Engineer: A methionine flanked by leucines and an isoleucine marks the helical site on our target, the serine-protein kinase RsbW.

The target sequence is MNDKIELKLPSKPEYISLIRLTASSIANNIDLNVDEIEDIKVCISEACINVLNFADTEEINVLFNLKEDGIYIEIKDVLEDIPEDVEHSKQGIMGLLIINSLMDSVEFKDSHIIMIKYI

The starting nanobody is QVQLVESGGGLVRTGGSLRLSCAASGSDLIIVLAKWYRQAPGLQREWIATITFYGITHYASSVEGRFTGSRENEETVYLYLNNLEPEDTAVYYCEVIIAQNLQSYWGQGTQVTVSS

Co-folded model of the target and the binder:
């Protein structure tokens, strides 16, 4: 399996719920339990909030890649190194800690966060 | 070392309310995320709520609208159980993730019993 689903949405808070619904729908098609799916949805929220708060962009870009070993979620324009002297800094730092604690693997590459949950 | 204590369970009548508490103790702890679960006798553990550092909450459909999670401070979270029904009878557990080491910790559970 190597299905790819890409979302491009306006960079607005109201579209985060659509991304979570899409993730839930996709994850129900693979061998993840309810707890794992909820963890993915929390992490998507934290990553998207990072984009809303820190990225100078008009869009939220999400790629879901369904592989045989799990779900790979890429979100563009997530800031890894959050300055301590900006608005929302503590929230952003804690959001990245949440993602690292809940996902099986987290990687930053070319201004994308790559979050992986293995099956 | 980190110790996690749930409290606030007890016996309550149908329609009643309880406040469950989940407190982490140790040196300078920050809860990044807390999850609440419950387990009725003979059933599998059920996820019911997630509370993040800034108080963002997610709920299972079985409890949404009746249960409310909140963060008291960096070391303590609450779960408010309202309009309780006999079907809510269970041992309630919290799992927390601590900022210092990103490890998860479980409490021993607190019994909630709802009588008719």
């Amino acid at each position: 399996m190597n299905d790819k689903i890409e979302l491009k949405l306006p960079s607005k808070p109201e579209y985060i719920s659509l991304i979570r619904l899409t993730a839930s729908s996709i994850a129900n098609n693979i061998d993840l339990n309810v707890d794992e799916i909820e963890d993915i949805k929390v992490c998507i929220s934290e990553a998207c909030i990072n984009v809303l708060n820190f990225a100078d962009t008009e869009e939220i870009n999400v790629l879901f890649n369904l592989k045989e070993d799990g779900i790979y979620i890429e979100i563009k324009d997530v800031l890894e190194d959050i300055p301590e002297d900006v608005e929302h800094s503590k929230q952003g730092i804690m959001g990245l800690l949440i993602i690292n604690s809940l996902m099986d693997s987290v990687e930053f590459k070319d201004s994308h966060i790559i979050m992986i949950k293995y099956i | 070392q980190v110790q996690l204590v749930e409290s606030g369970g007890g016996l309550v009548r149908t329609g009643g309310s309880l406040r469950l508490s989940c407190a982490a103790s140790g040196s300078d702890l920050i809860i990044v995320l807390a999850k609440w679960y419950r387990q009725a006798p003979g059933l599998q553990r059920e996820w019911i709520a997630t509370i993040t550092f800034y108080g963002i909450t997610h709920y299972a459909s079985s409890v949404e609208g009746r249960f409310t999670g909140s963060r008291e401070n960096e070391e303590t979270v609450y779960l408010y159980l309202n309009n309780l029904e006999p079907e809510d009878t269970a041992v309630y557990y919290c799992e927390v993730i601590i900022a210092q080491n990103l490890q998860s910790y479980w409490g021993q559970g607190t019994q909630v019993t709802v009588s008719s």

Analyst: Every structure and outcome here is a computational prediction, not an assay result. Numbering runs sequentially along each chain, without an antibody scheme. Each step alters the best binder so far, the incumbent.

Engineer: Do F53G in CDR2 and L102K in CDR3 together improve or worsen binding?

Analyst: They worsen predicted binding. Binder F53 rests against target K90 and M94, while glycine only grazes M94. Binder L102 meets target L97, which lysine leaves. Either lost hydrophobic contact could be responsible.

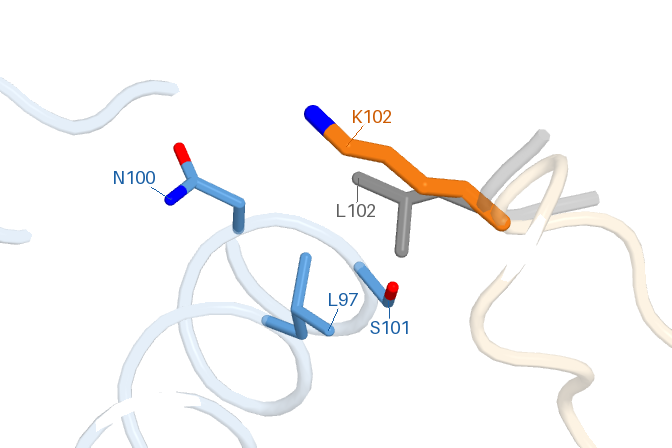
L102K near target L97, N100 and S101, with the old side chain gray, the new orange and target residues blue. In every panel, a dashed line is a polar contact in that particular model; the text counts only contacts that most of the models share.

Engineer: K35A in CDR1: keep or toss?

Analyst: Toss; predicted binding falls sharply. Alanine cannot form the lysine's salt bridge to target D39, and no reliable pose remains, suggesting that this charge pair anchors the binder.

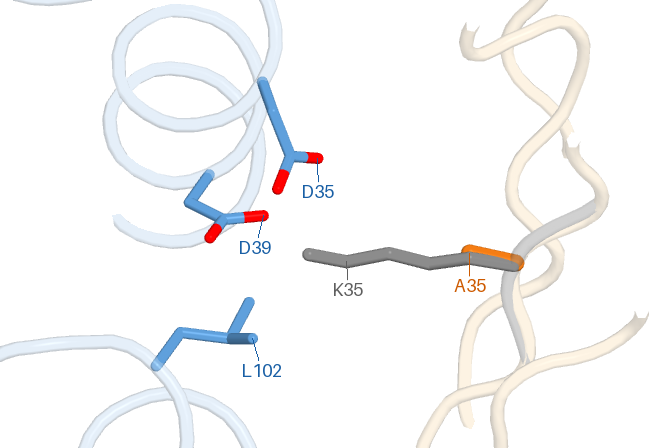
K35A laid onto the earlier pose, near target D35, D39 and L102.

Engineer: Would L33Y in CDR1 with Y54F in CDR2 be worth keeping?

Analyst: No, computed binding declines steeply, and placement becomes uncertain. Binder L33 nestles against target I98 and L102, where tyrosine may be too large. Binder Y54 touches target K90 and Q91 and hydrogen-bonds to the Q91 backbone, so losing its hydroxyl could also matter.

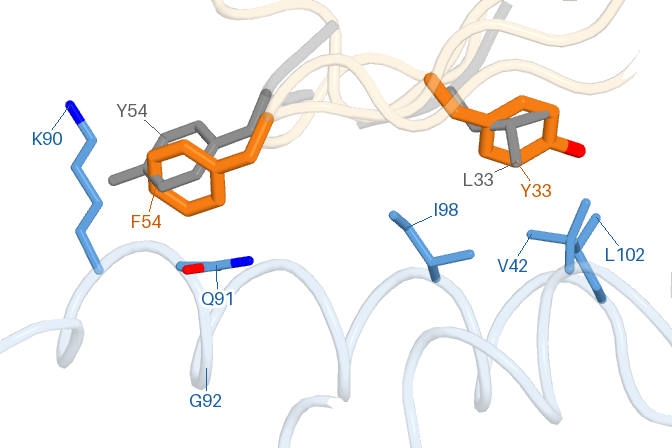
Y54F and L33Y near target K90, Q91, I98 and L102.

Engineer: Does L102W help or hurt?

Analyst: It hurts badly in the prediction. The binder's leucine lies against target L97, whereas tryptophan yields no dependable pose, perhaps because of its bulk.

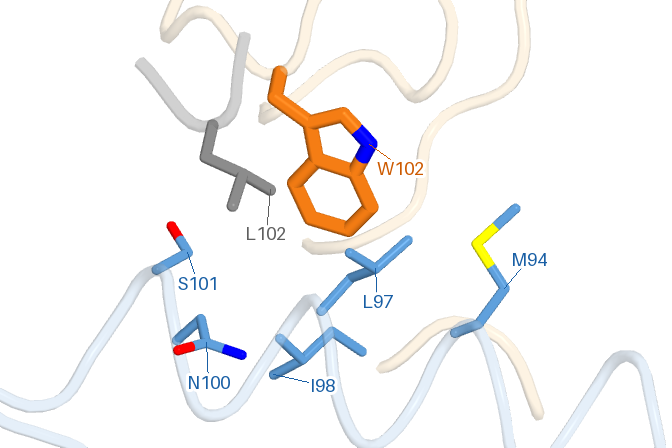
L102W near target M94, L97 and S101.

Engineer: K35G with F53Y: keep or toss?

Analyst: Toss; modelled binding is far worse, with no trustworthy pose. Losing the bridge to target D39 again seems sufficient, so this says little about tyrosine beside target K90 and M94.

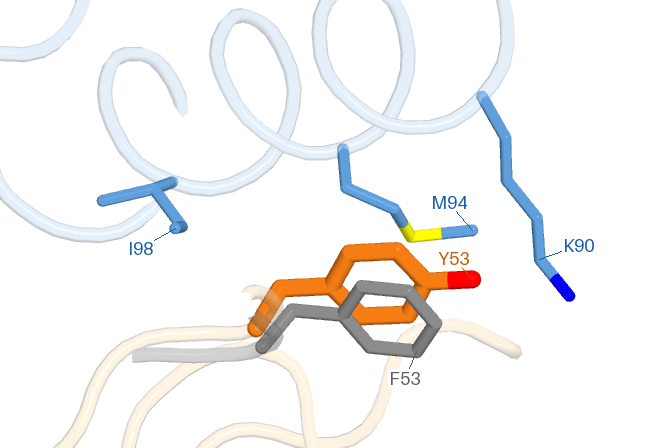
F53Y laid onto the earlier pose, near target K90, M94 and I98.

Engineer: Would H58Y in CDR2 be worth adopting?

Analyst: Yes, predicted binding improves, making this the incumbent. Histidine contacts target V42. Tyrosine keeps that contact, reaches target R20 and hydrogen-bonds to S45. Its longer, hydroxyl-tipped side chain apparently outweighs binder Y54 losing touch with target K90.

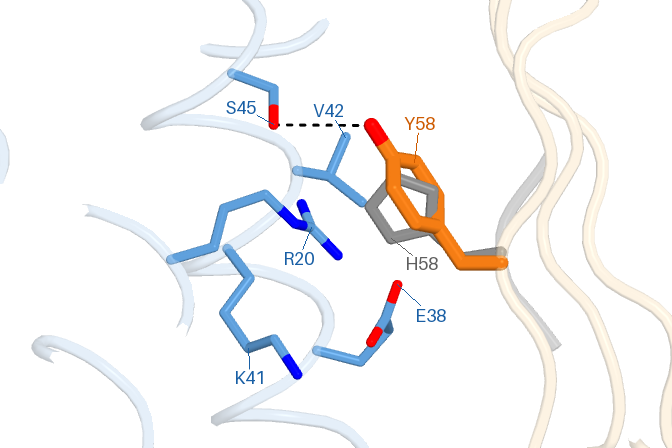
H58Y near target R20, V42 and S45.

Engineer: Does I30H in CDR1, with the reversal Y58H, improve or worsen things?

Analyst: It greatly worsens expected binding. Binder H30 keeps little of isoleucine's contact with target M94. Binder H58 retains target V42 and hydrogen-bonds to E38, but gives up R20 and S45. Both swaps may contribute.

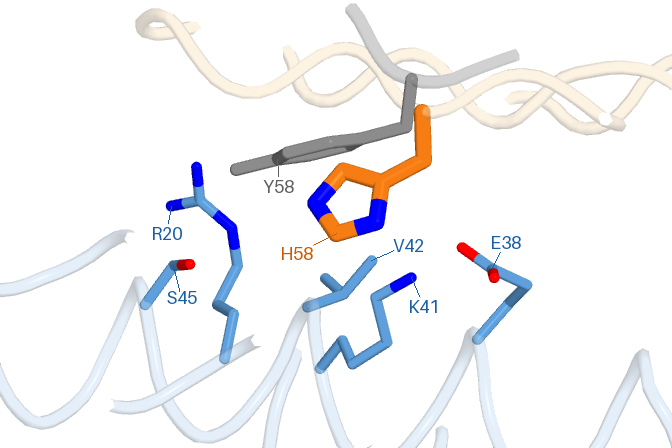
Y58H near target R20, E38, V42 and S45.

Engineer: A99I in CDR3: keep or toss?

Analyst: Toss; the prediction is far worse. Alanine touches target M94, and isoleucine adds L97. The contacts don't explain the drop, though a branched side chain might crowd the loop.

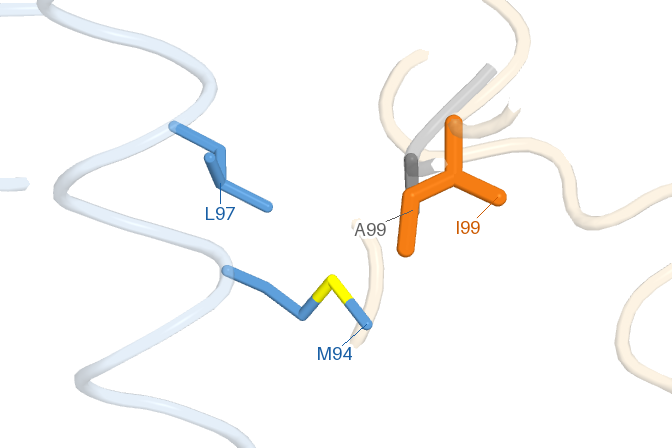
A99I near target M94 and L97.

Engineer: Would V32I in CDR1 plus L102Y be worth keeping?

Analyst: No, computed binding declines. Binder I32 adds target L97 to valine's M94 and I98, and binder Y102 still meets target L97. Neither loses a partner, so the cause is unclear.

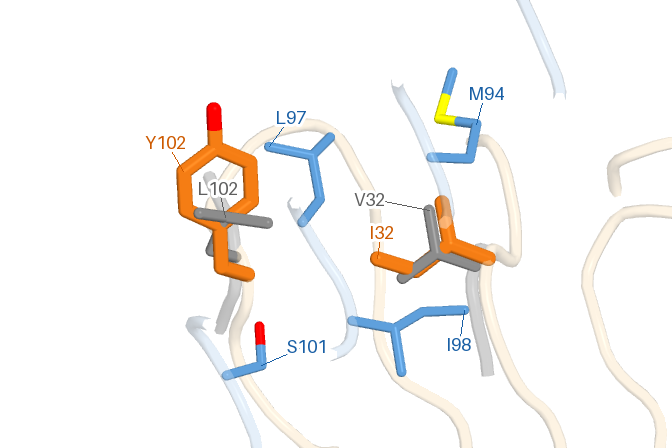
V32I and L102Y near target M94, L97 and I98.

Engineer: Do I56V in CDR2 and I97W in CDR3 help or hurt?

Analyst: They hurt predicted binding. Valine loses a faint contact with target I49, while tryptophan meets target S101 and L102 just as isoleucine does. The larger ring may fit poorly, but this step cannot separate the swaps.

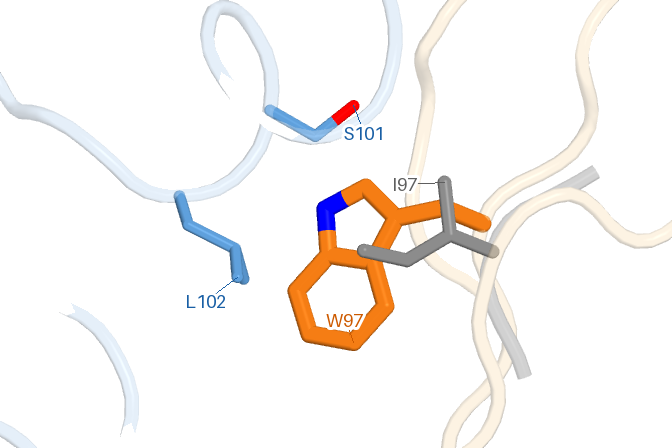
I97W near target S101 and L102.

Engineer: F53W: keep or toss?

Analyst: Either; modelled binding is about the same, so the incumbent stays. Tryptophan adds target Q91 to K90 and M94, and binder Y54 picks up target E46. A larger ring seems tolerated but unrewarded.

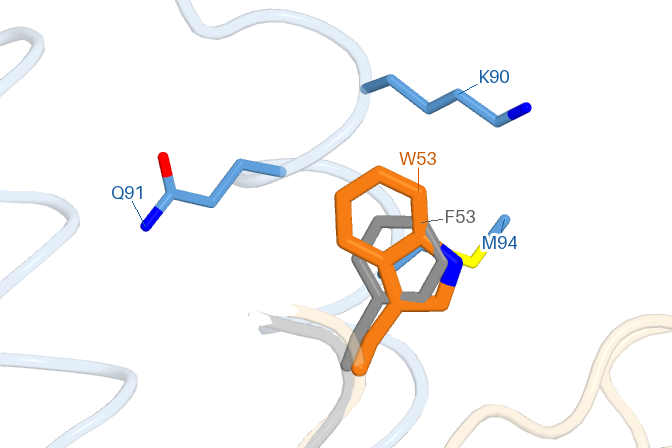
F53W near target K90, Q91 and M94.

Engineer: Would V32Y be worth adopting?

Analyst: No, expected binding drops sharply. Valine fits against target M94 and I98, while tyrosine leaves the pose unresolved. That hydrophobic spot probably lacks room for the ring.

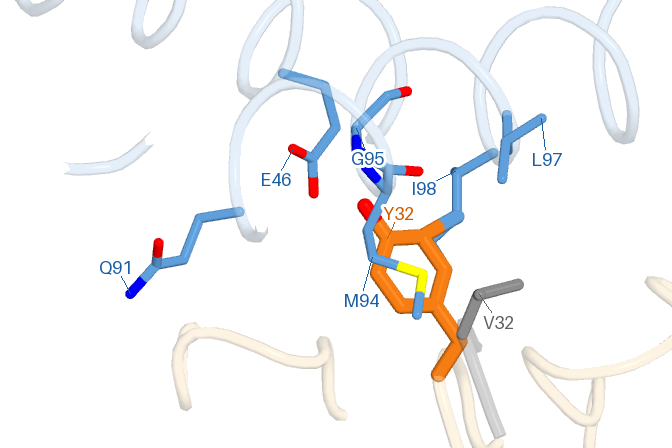
V32Y near target E46, M94 and I98.

Engineer: Does I30V improve or worsen binding?

Analyst: Neither; the prediction looks neutral, and the incumbent keeps I30. The shorter valine only brushes target M94, suggesting that isoleucine's fuller contact contributes little.

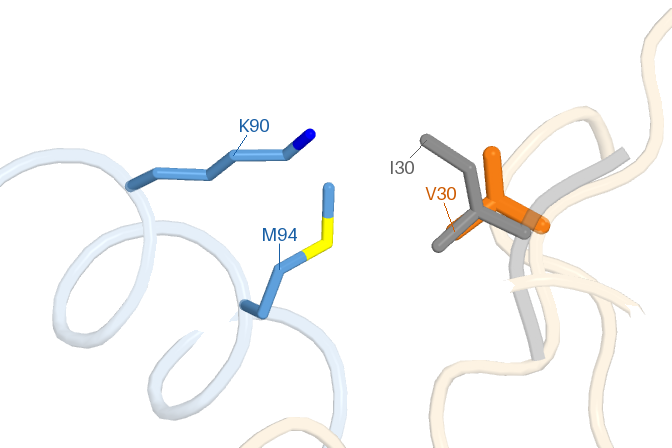
I30V near target K90 and M94.

Engineer: Y54E: keep or toss?

Analyst: Keep; predicted binding improves, and the swap joins H58Y in the incumbent. Glutamate still touches target Q91, but loses the backbone hydrogen bond and sits near target E46. Like charges should repel, so these contacts don't explain the gain.

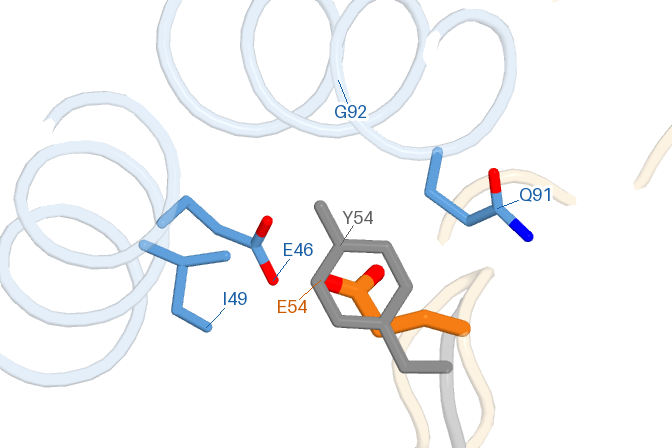
Y54E near target E46, I49 and Q91.

Engineer: Would F53T be worth keeping?

Analyst: No, computed binding declines steeply. Phenylalanine now spans target K90, Q91 and M94, while threonine reaches only M94. Binder V32 also loses target M94, although binder T52 gains target I98. Covering this stretch appears to take a broad ring.

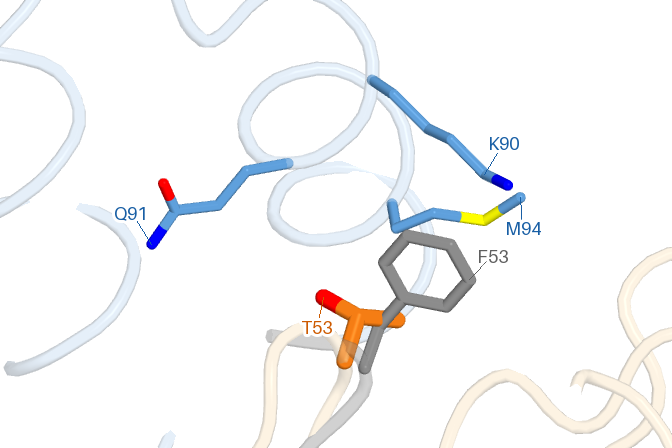
F53T near target K90, Q91 and M94.

Engineer: Do V32Y and K35R together help or hurt?

Analyst: They hurt modelled binding badly. Tyrosine adds a hydrogen bond to target E46, and arginine keeps the bridge to target D39 while bonding to the E38 backbone. But the pose shifts: binder L33 leaves target I98 and L102, and binder I30 leaves target M94. The new polar contacts apparently cannot repay the lost hydrophobic ones.

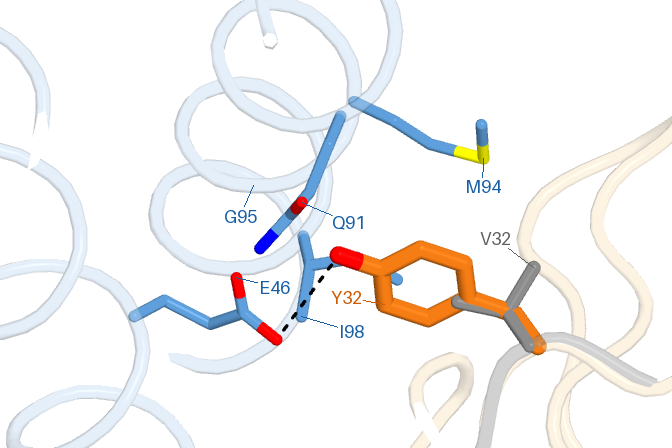
V32Y near target E46, M94 and I98, with the old binder laid onto the new pose.

Engineer: V32L with F53Y: keep or toss?

Analyst: Keep; predicted binding improves, and both enter the incumbent. Leucine adds target L97 to M94 and I98, while tyrosine preserves the ring's contacts with target K90, Q91 and M94. Leucine may fill the patch better, but isoleucine also reaches L97 in a losing pair, so neither swap earns sole credit.

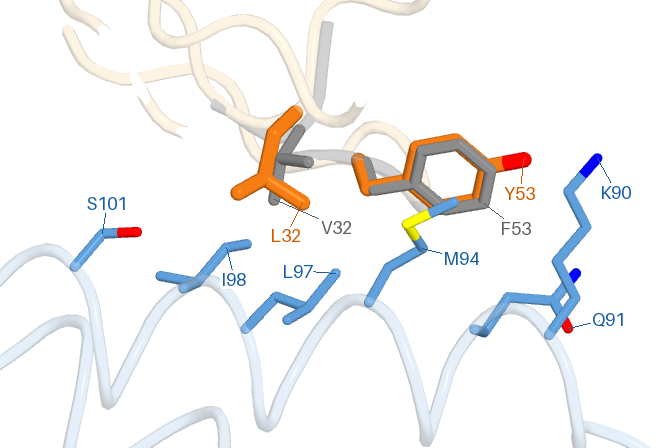
F53Y and V32L near target K90, Q91, M94, L97 and I98.

Engineer: Would T52E in CDR2 be worth adopting?

Analyst: No, expected binding is far worse. Threonine skims target V42, E46 and I98. Glutamate leans on V42 and brings negative charge beside E46, while binder Y53 loses target Q91. Repulsion in a tight space is plausible, though binder E54 no longer sits near E46.

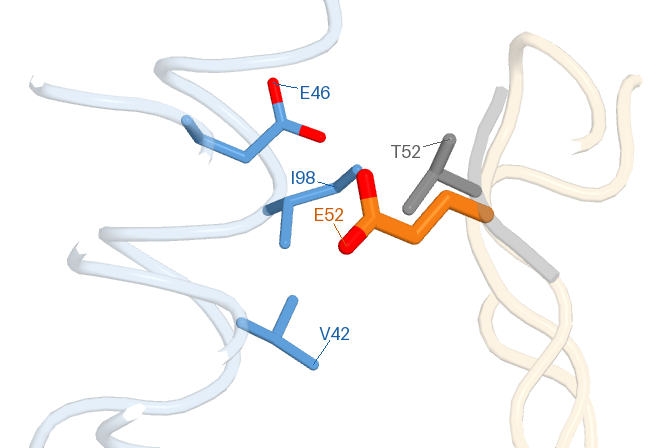
T52E near target V42, E46 and I98.

Engineer: Which design is best overall?

Analyst: The one carrying V32L, F53Y, Y54E and H58Y. Its predicted binding is far better than the start's, and its interface is modelled with confidence.

Its sequence is QVQLVESGGGLVRTGGSLRLSCAASGSDLIILLAKWYRQAPGLQREWIATITYEGITYYASSVEGRFTGSRENEETVYLYLNNLEPEDTAVYYCEVIIAQNLQSYWGQGTQVTVSS

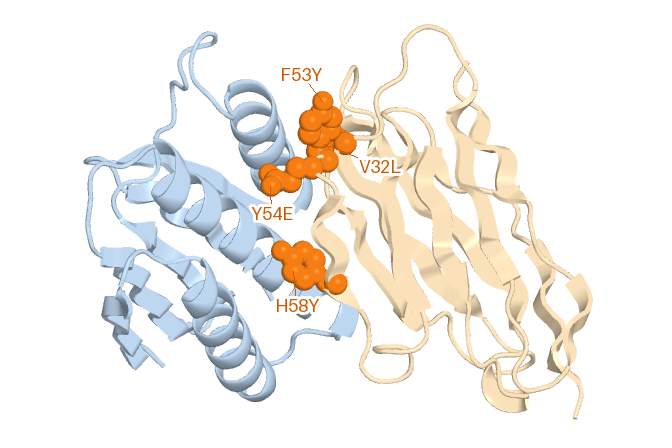
The final complex, with the target pale blue, the binder pale orange and side chains that differ from the start as orange spheres.

Engineer: What does this target want from a binder?

Analyst: The predictions favor aliphatic side chains against target M94, L97, I98 and L102: leucines at binder 32, 33 and 102, with a small alanine at 99. They also favor binder K35 paired with target D39, an aromatic at 53 across target K90, Q91 and M94, and tyrosine at 58 reaching target R20, V42 and S45. Glutamate at 54 is preferred to tyrosine for unclear reasons. Binder W47, E74 and I97 meet target E38, K90 and S101 respectively, though no step isolates their value.

On the binder, the predictions argue against removing the charge at 35, shrinking 53, putting large rings at 32 or 102, and placing isoleucine at 99 or glutamate at 52. Extra contacts alone are a poor guide, especially when they displace the hydrophobic ones.